Side-chain swaps in a minibinder against a Solimonas Hsp90 ATPase activator homologue

The binder covered one face of a β-sheet, where a small hydrophobic patch lay among charged side chains, together with a stretch of the target's N-terminal tail. The target was the Activator of Hsp90 ATPase homologue 1/2-like C-terminal domain-containing protein from Solimonas.

Target sequence: MPASRSRRRRGGGSMQRPVLHSVSVSQDYVLPLGEVFDSWLRPEALSQWLRMEAEPPSGVEIDRRVGGAFEIRLKCAGDEVPLRGAYLEIDRPSRLMFTWISPGTDQRESIVTLDLQPQGQGTRLTLTHDGLPSAQHAQEHVEVWTALLPRIGG

The starting design, an 88-residue minibinder, met this surface mainly through strands 4 to 6 and helix 1.

Starting sequence: MLKVEDKDLGITLEFDPKDPQPSSVSKGKITIKFFPLSKSEDGRLNFYLELIKEDGEAKRQLYSAPAEKEKLKEGVKEAIEDIVREAQ

Backbone model:
Amino acid sequence: MPASRSRRRRGGGSMQRPVLHSVSVSQDYVLPLGEVFDSWLRPEALSQWLRMEAEPPSGVEIDRRVGGAFEIRLKCAGDEVPLRGAYLEIDRPSRLMFTWISPGTDQRESIVTLDLQPQGQGTRLTLTHDGLPSAQHAQEHVEVWTALLPRIGG
Amino acid sequence: MLKVEDKDLGITLEFDPKDPQPSSVSKGKITIKFFPLSKSEDGRLNFYLELIKEDGEAKRQLYSAPAEKEKLKEGVKEAIEDIVREAQ
């Protein structure tokens, strides 16, 4: 007669699942998988594509390993905006997963997952960004990624 | 080392609670990946679970639990049960 399926332990549950938002953006490239993948891990490539303005980031620091941290200091409207995180999974050339912390996430630890698959001789990248605190944050990140991703390779 | 066991699934997930690192376990038709994140100011560990089915379909969910060893063990076990239920 256990009816545990619909009953939750009050005060005994340690786990929390916050209500958070996720977005997904896809981009096709003529570049091969490895080149698209590496553009997220090479400071020179990041400096070329990861910017919201004509001025490149003032700094890109990467510890390229699982558990390694990264910091990218963007230029935005005369200010320096830090992007930070750590690598959760590095599976070249098809998958990269890392945390993403910025003013745009209200300093909340969000998660970006990159899944890359062949598209002819090129690449389809699907970026999923999870852990965003509101629908507004999620929509803003769709706009940001949509603007940034076409710059890879270009 | 902290061991989180689920007897119904027949899995054991291990990590060092002082310096948790990503880990995974597979049993039969599923793989569960555990991604520890930061600790919050209120003493909770944030972590991310990914459940991958045999056909490649995946579910991902962010959780937290108190970082104290026994409560963390309970919370991670509850999260595994939760993501398994959500994947059905």
């Amino acid at each position: 007669m256990p009816a545990s399926r619909s009953r939750r332990r009050r005060g005994g549950g340690s786990m929390q699942r916050p209500v958070l938002h996720s977005v997904s953006v896809s981009q096709d490239y003529v570049l091969p998988l490895g080149e698209v993948f590496d553009s997220w891990l090479r400071p020179e490539a990041l400096s070329q594509w990861l910017r919201m303005e004509a001025e490149p980031p003032s700094g890109v620091e990467i510890d390229r390993r699982v558990g390694g941290a990264f910091e990218i200091r963007l230029k935005c409207a005369g200010d320096e905006v830090p992007l930070r995180g750590a690598y959760l999974e590095i599976d070249r050339p098809s998958r990269l997963m890392f945390t993403w912390i910025s003013p745009g996430t209200d300093q909340r630890e969000s998660i970006v997952t990159l899944d890359l698959q062949p598209q002819g001789q090129g690449t389809r990248l699907t970026l999923t960004h999870d852990g965003l605190p509101s629908a507004q944050h999620a929509q803003e990140h769709v706009e940001v990624w949509t603007a940034l991703l076409p710059r890879i390779g270009g | 080392m902290l061991k989180v066991e689920d007897k119904d699934l027949g899995i054991t997930l291990e990590f060092d609670p002082k310096d948790p690192q990503p880990s995974s376990v597979s049993k039969g038709k599923i793989t569960i990946k555990f991604f520890p994140l930061s600790k919050s100011e209120d003493g909770r560990l944030n972590f991310y679970l990914e459940l991958i089915k045999e056909d490649g379909e995946a579910k991902r969910q962010l959780y937290s639990a108190p970082a104290e060893k026994e409560k963390l063990k309970e919370g991670v076990k509850e999260a595994i049960e939760d993501i398994v239920r959500e994947a059905q």

None of these binders was made or assayed; all structures and binding effects are predictions. Each round applied one or more swaps to the working design, the best found up to that point, and was judged against it.

Round 1. Y48F increased predicted affinity and entered the working design. On binder strand 5, Tyr48 had rested against target Met97, Ile111 and Asp130 and formed a hydrogen bond with the aspartate. Phenylalanine kept the packing without the bond. The partly hydrophobic site probably suited a plain ring, with the bond failing to repay the cost of burying a hydroxyl.

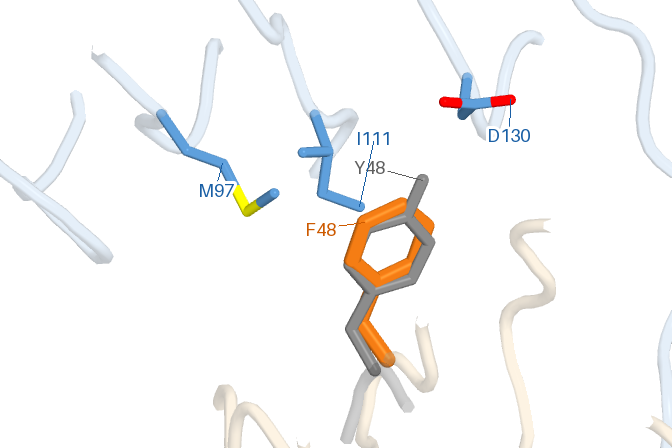
Y48F, with the old side chain in gray, the new one in orange, and target Met97, Ile111 and Asp130 in blue. Here and below, any dashes link polar atoms that lie close in one sampled model; the text follows the consensus of the predictions, so the two can differ.

Round 2. E74I left predicted affinity about the same and was not kept. Glu74, on the binder's helix, had touched target Gly11, whereas isoleucine lay against target Ser14. Trading one small contact with the tail for another apparently mattered little.

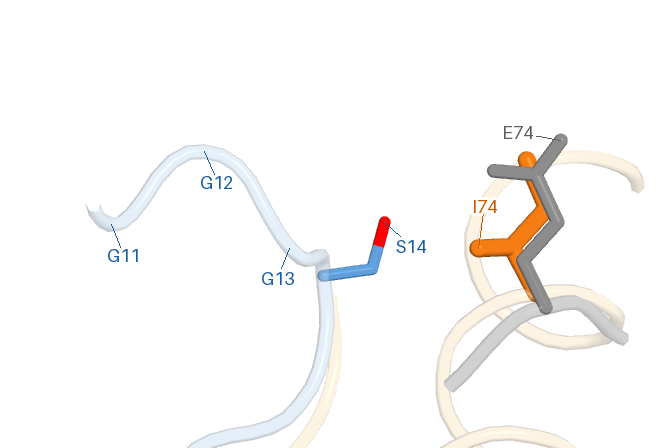
E74I beside target Gly11, Gly12, Gly13 and Ser14.

Round 3. A65Y+E86K brought a large predicted loss and was dropped. The binder's helix residue Glu86 had formed a salt bridge with target Arg17, and lysine put a positive charge there instead. Position 65 on strand 6 only grazed the tail, before and after. Elsewhere, binder Arg44 lost its hydrogen bond to target Gln16. Repulsion from Arg17 was a plausible cause, although neither swap was tried alone.

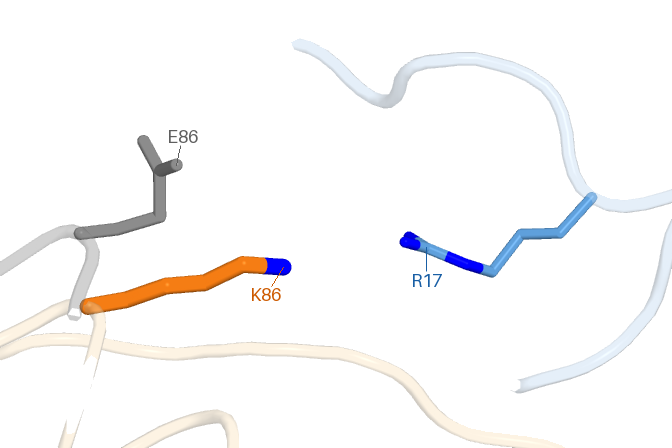
E86K next to target Arg17.

Round 4. L37Y+R44L+E74K+E86D scored level with the working design, which stayed in place. On binder strand 4, Tyr37 kept leucine's contacts with target Leu88, Glu109 and Ile111 and also reached Thr99. On strand 5, Leu44 gave up arginine's hydrogen bonds to target Ser14 and Gln16. In the helix, Lys74 met target Ser14, and Asp86 preserved the salt bridge to target Arg17. Gains and losses may have cancelled.

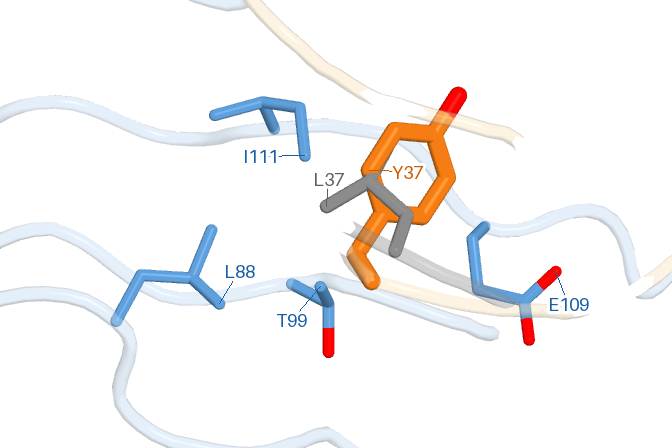
L37Y among target Leu88, Thr99, Glu109 and Ile111.

Round 5. R44K+G75K+E78D+E86R was strongly disfavored by the calculation and discarded. None of the new side chains stayed in touch with the target. The binder lost the hydrogen bonds from Arg44 and Glu78 to the tail, the Glu86 salt bridge, and the backbone pairing of Ser64 with target Gln16. Added positive charge on the helix may have helped push away the arginine-rich tail.

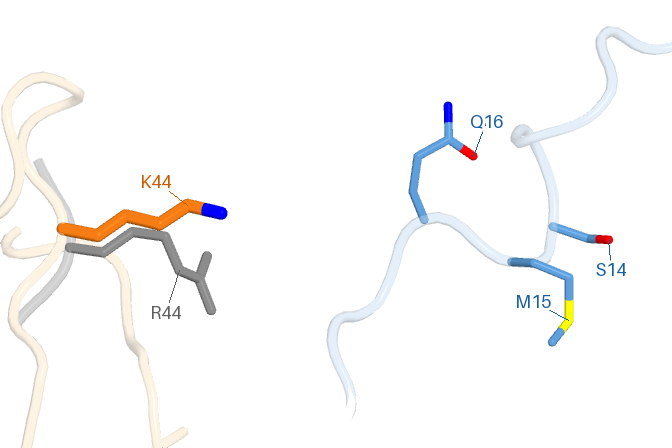
R44K with target Ser14, Met15 and Gln16.

Round 6. R44N+R60T+P66Y+G75F scored far below the working design and was set aside. On binder strand 6, Arg60 had formed a salt bridge with target Asp115, but Thr60 made no lasting contact, nor did Asn44 or Phe75. The binder settled in a different position, with Tyr66 against target Leu20, Ile111 and Gly131, whereas proline had touched target Ser14. This new packing apparently could not offset the lost contacts with sheet and tail.

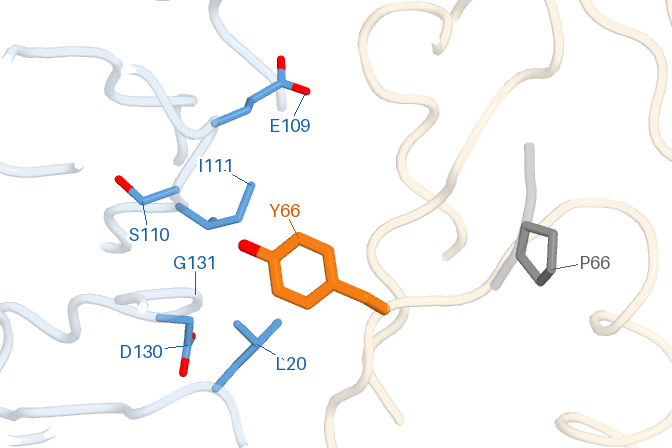
P66Y near target Leu20, Ile111 and Gly131, with the old binder overlaid on the new pose.

Round 7. Q61R made no appreciable difference to predicted affinity and was not adopted. Gln61, on binder strand 6, had lain along target Arg17. Arginine did the same despite the matching charge, while binder Glu86 lost its packing against that residue. The helix's nearby acidic residues may have softened the repulsion.

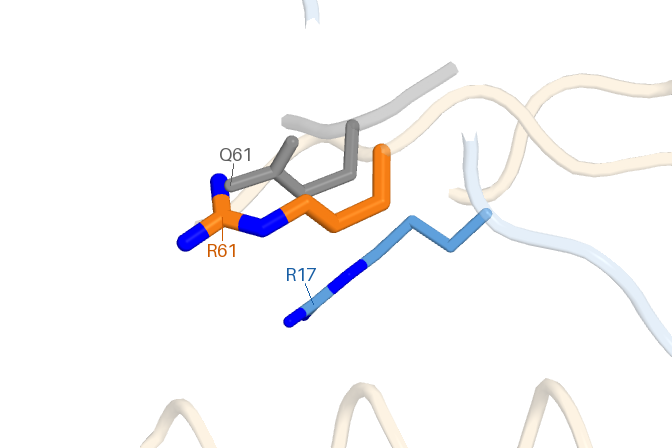
Q61R alongside target Arg17.

Round 8. K18E+L62M was predicted to stabilize the complex, and both swaps were carried forward. The binder's loop position 18 had no persistent contact in either form. On strand 6, Met62 kept leucine's contact with target Leu20 but not Ile111. Meanwhile binder Pro20 gained contacts with target Val66 and Gly67, and binder Gln21 with Val66. Better seating of this loop may explain the gain, but neither swap could be credited separately.

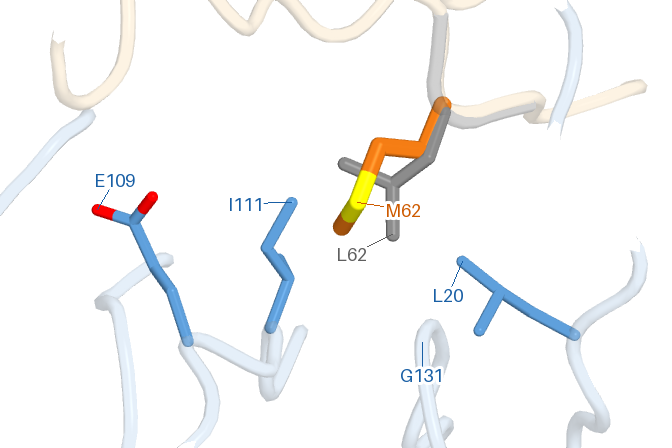
L62M with target Leu20, Glu109, Ile111 and Gly131.

Round 9. With S38G+F48H+E50R+E74A, predicted affinity decreased sharply, and the set was rejected. Binder His48 retained only target Ile111 from phenylalanine's partners. Also on strand 5, Glu50 had formed a salt bridge with target Arg95; arginine set a positive charge beside it, though it gained a hydrogen bond to target Thr113. Binder Gly38 and Ala74 lacked the side-chain hydrogen bonds to target Glu109 and Ser14, respectively. Poorer packing and the reversed charge probably both contributed.

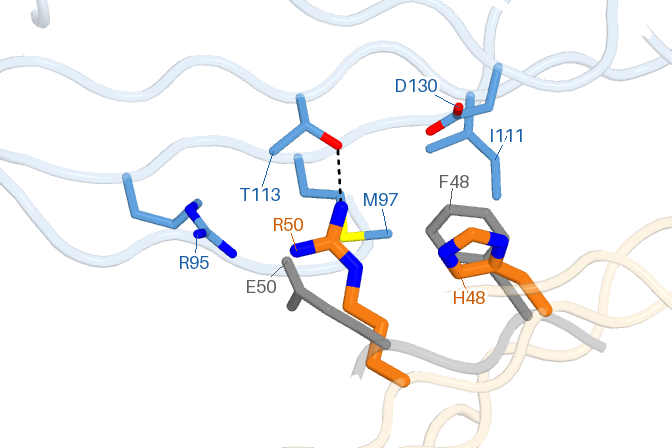
F48H+E50R facing target Arg95, Met97, Ile111, Thr113 and Asp130.

Round 10. S26N+K39E was neutral in the calculation, so the working design stood. Binder positions 26 and 39, on strands 3 and 4, did not engage the target before or after the swaps, which fitted the result.

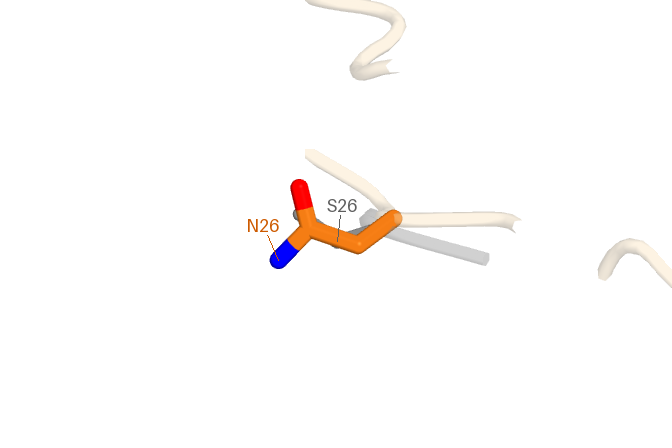
S26N, with no target residue near enough to be drawn.

Round 11. S24I+F35Y+K39E+K59L gave a predicted gain and became the working design. On binder strand 4, Phe35 had lain against target Leu88, Glu89 and Met97. Tyrosine kept the hydrophobic contacts and offered its hydroxyl to Glu89 in a hydrogen bond. Binder positions 24, 39 and 59 remained outside the interface. A ring with a polar tip seemed well matched to this edge of the patch, making F35Y the likeliest contributor, though it was never isolated.

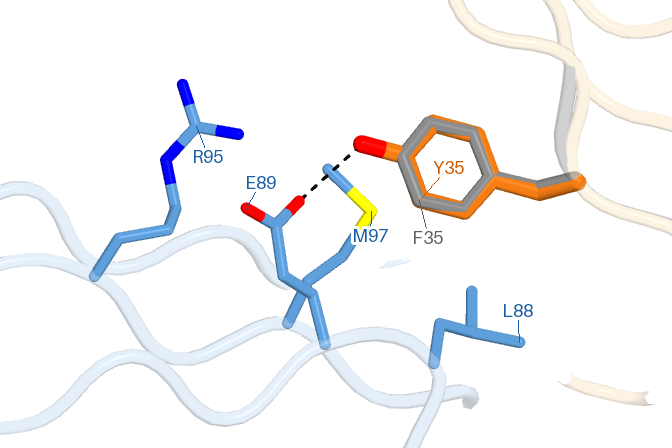
F35Y against target Leu88, Glu89, Arg95 and Met97.

Round 12. Q61R+K71M produced neither a predicted gain nor a loss and was not retained. Binder Arg61 again lay along target Arg17, as in round 7. In the helix, Lys71 had only brushed target Ser14, and Met71 made a backbone hydrogen bond to it. As in round 2, a new contact with this serine seemed to add little.

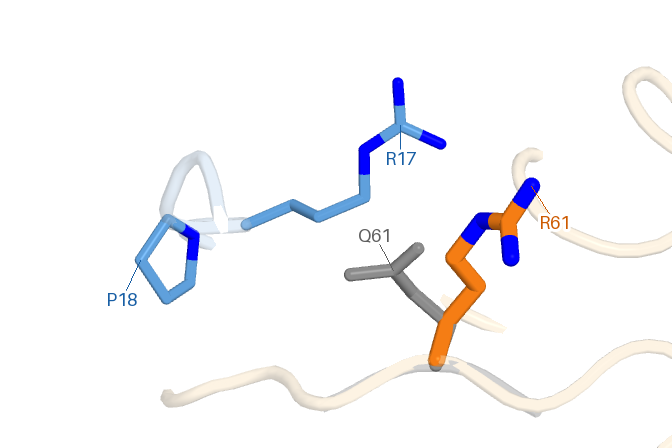
Q61R beside target Arg17 and Pro18.

Round 13. L37D+Q61D+Y63S+D82W was predicted to destabilize the complex severely and went no further. Binder Asp37 replaced leucine's hydrophobic packing with a negative charge near target Glu109. Ser63 on strand 6 and Trp82 in the helix lost the packing against target Met15 and Arg17, and the salt bridge from binder Asp82 disappeared. The binder also moved on the target. A new salt bridge from its Asp61 and a hydrogen bond from Ser63, both to target Arg17, evidently did not compensate.

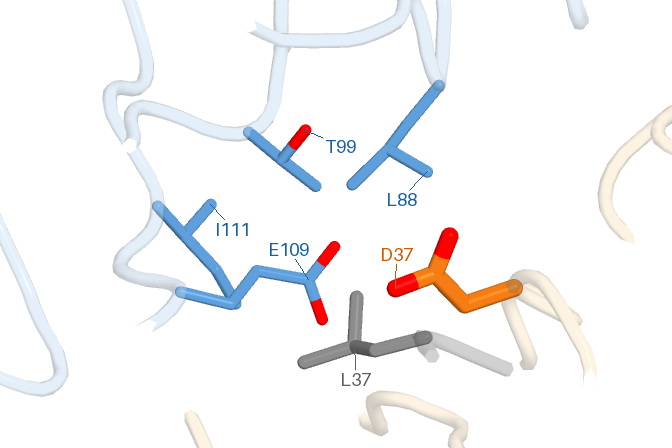
L37D among target Leu88, Thr99, Glu109 and Ile111.

Round 14. F48R+E50K decreased predicted affinity and was dropped. Binder Arg48 formed a salt bridge with target Asp130 but lost contact with target Met97. Binder Lys50 turned the attraction to target Arg95 into a meeting of positive charges. As in round 9, the sheet appeared to prefer a nonpolar ring and an acid at these positions.

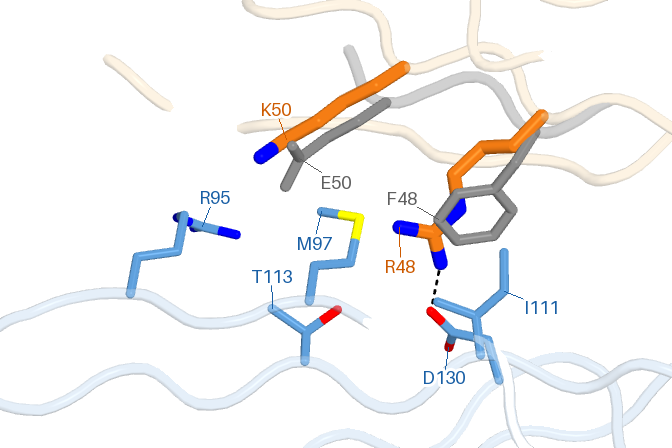
F48R+E50K opposite target Arg95, Met97, Ile111, Thr113 and Asp130.

Round 15. L37A+S64L scored far below the working design and was discarded. The variant could not be placed reliably on the target, so its contacts were unknown. Alanine removed most of the binder side chain that had covered target Leu88, Glu109 and Ile111. On strand 6, the bulkier Leu64 might have disturbed serine's backbone pairing with target Gln16.

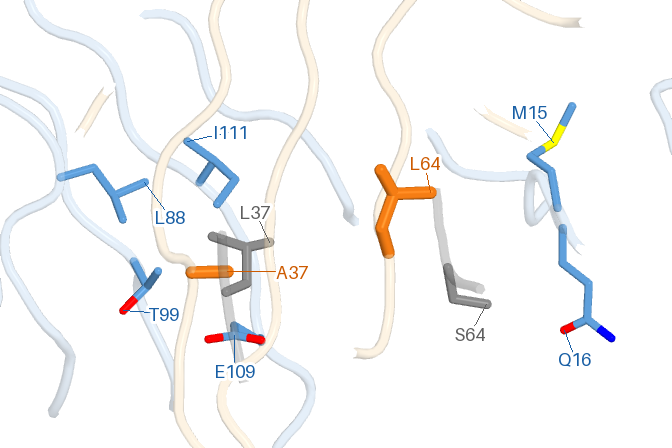
L37A+S64L overlaid on the earlier design's pose, near target Met15, Gln16, Leu88, Glu109 and Ile111.

Round 16. K33L led to a predicted loss, and lysine was retained. On binder strand 4, Lys33 had formed a salt bridge with target Glu89, despite lying near target Arg95. Leucine found no lasting partner, and the bridge between binder Arg60 and target Asp115 also vanished. This lone swap suggested that the lysine supported a wider network of charges.

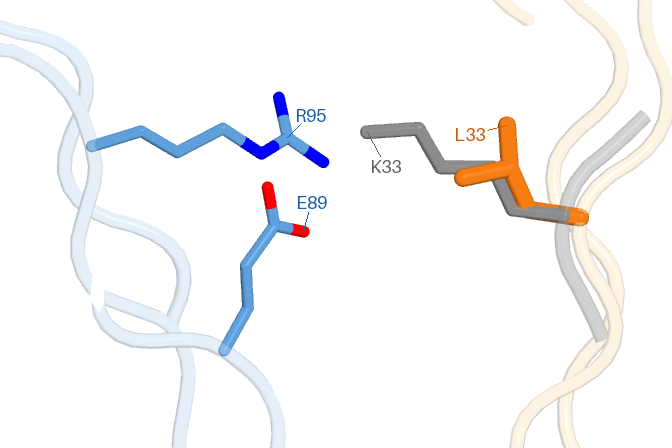
K33L near target Glu89 and Arg95.

Round 17. Y35F+R44D+F48R+Q61I was heavily disfavored by the calculation and not kept. Binder Phe35 lacked the hydrogen bond to target Glu89, and binder Asp44 lost arginine's bonds to the tail. Binder Arg48 again exchanged contact with target Met97 for a salt bridge to Asp130, while Ile61 on the binder still lay along target Arg17. Several losses across sheet and tail probably added up.

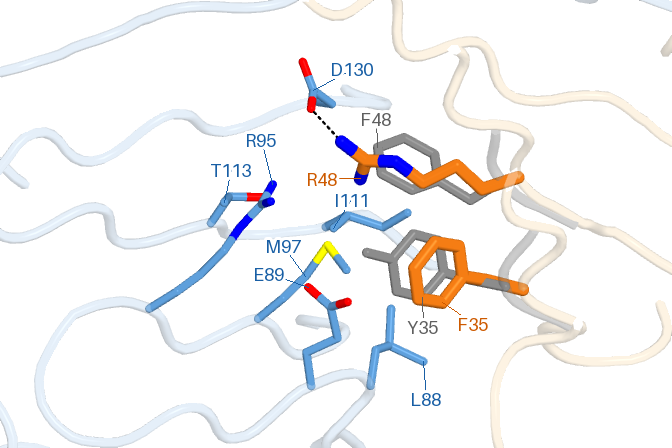
F48R+Y35F with target Leu88, Glu89, Met97, Ile111 and Asp130.

Round 18. Q21V+Y35E+F48N+E78H caused a large decrease in predicted affinity and was rejected. No dependable bound arrangement emerged, leaving only the old contacts as a guide. The binder lost both rings that had covered target Met97, and Glu35 would have brought an acid toward target Glu89. Also replaced were binder Gln21, which had touched target Val66, and binder Glu78, which had hydrogen-bonded to the tail's backbone.

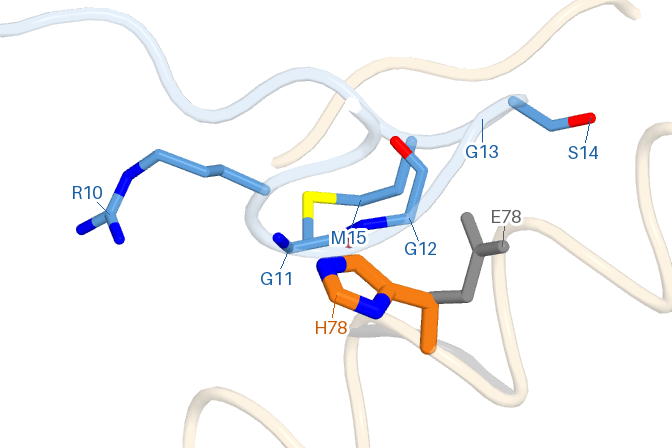
E78H overlaid on the earlier design's pose, beside target residues Arg10 through Met15.

The best design overall came from round 11. It carried K18E+S24I+F35Y+K39E+Y48F+K59L+L62M and scored far above the starting design, with a confidently predicted interface.

Final sequence: MLKVEDKDLGITLEFDPEDPQPSIVSKGKITIKFYPLSESEDGRLNFFLELIKEDGEALRQMYSAPAEKEKLKEGVKEAIEDIVREAQ

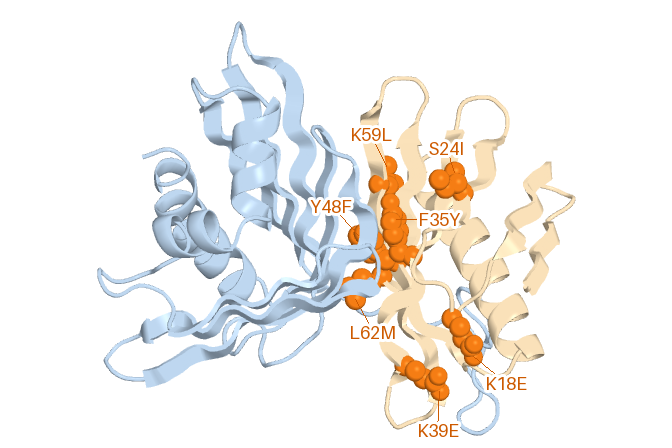
The final complex, with the target in pale blue, the binder in pale orange and side chains that differ from the start as orange spheres.

Against this target, the predictions favored hydrophobic cover for target Leu88, Met97 and Ile111. The binder supplied it with a nonpolar ring at 48, a sizeable hydrophobic side chain at 37, and a ring at 35, probably best as tyrosine bonded to target Glu89. At the margins, binder Met62 met target Leu20, and binder Pro20 and Gln21 met target Val66. Around the patch, the favored designs paired opposite charges: binder Lys33, Glu50 and Arg60 with target Glu89, Arg95 and Asp115, respectively.

Along the tail, the predictions favored acids at binder positions 82 and 86 facing target Arg17, binder Tyr63 against target Met15, and hydrogen bonds from binder Ser64 and Glu78. Binder Arg44 also held the tail, though it was replaced once without a net predicted cost, and positions 61 and 74 tolerated some change.

The calculations argued against removing the binder's Lys33. On the evidence of combined swaps, they also disfavored polar or charged residues at 48, small or acidic ones at 37, and positive charges at 50 or 86. A new salt bridge was no assurance of a predicted gain when hydrophobic packing was lost alongside it.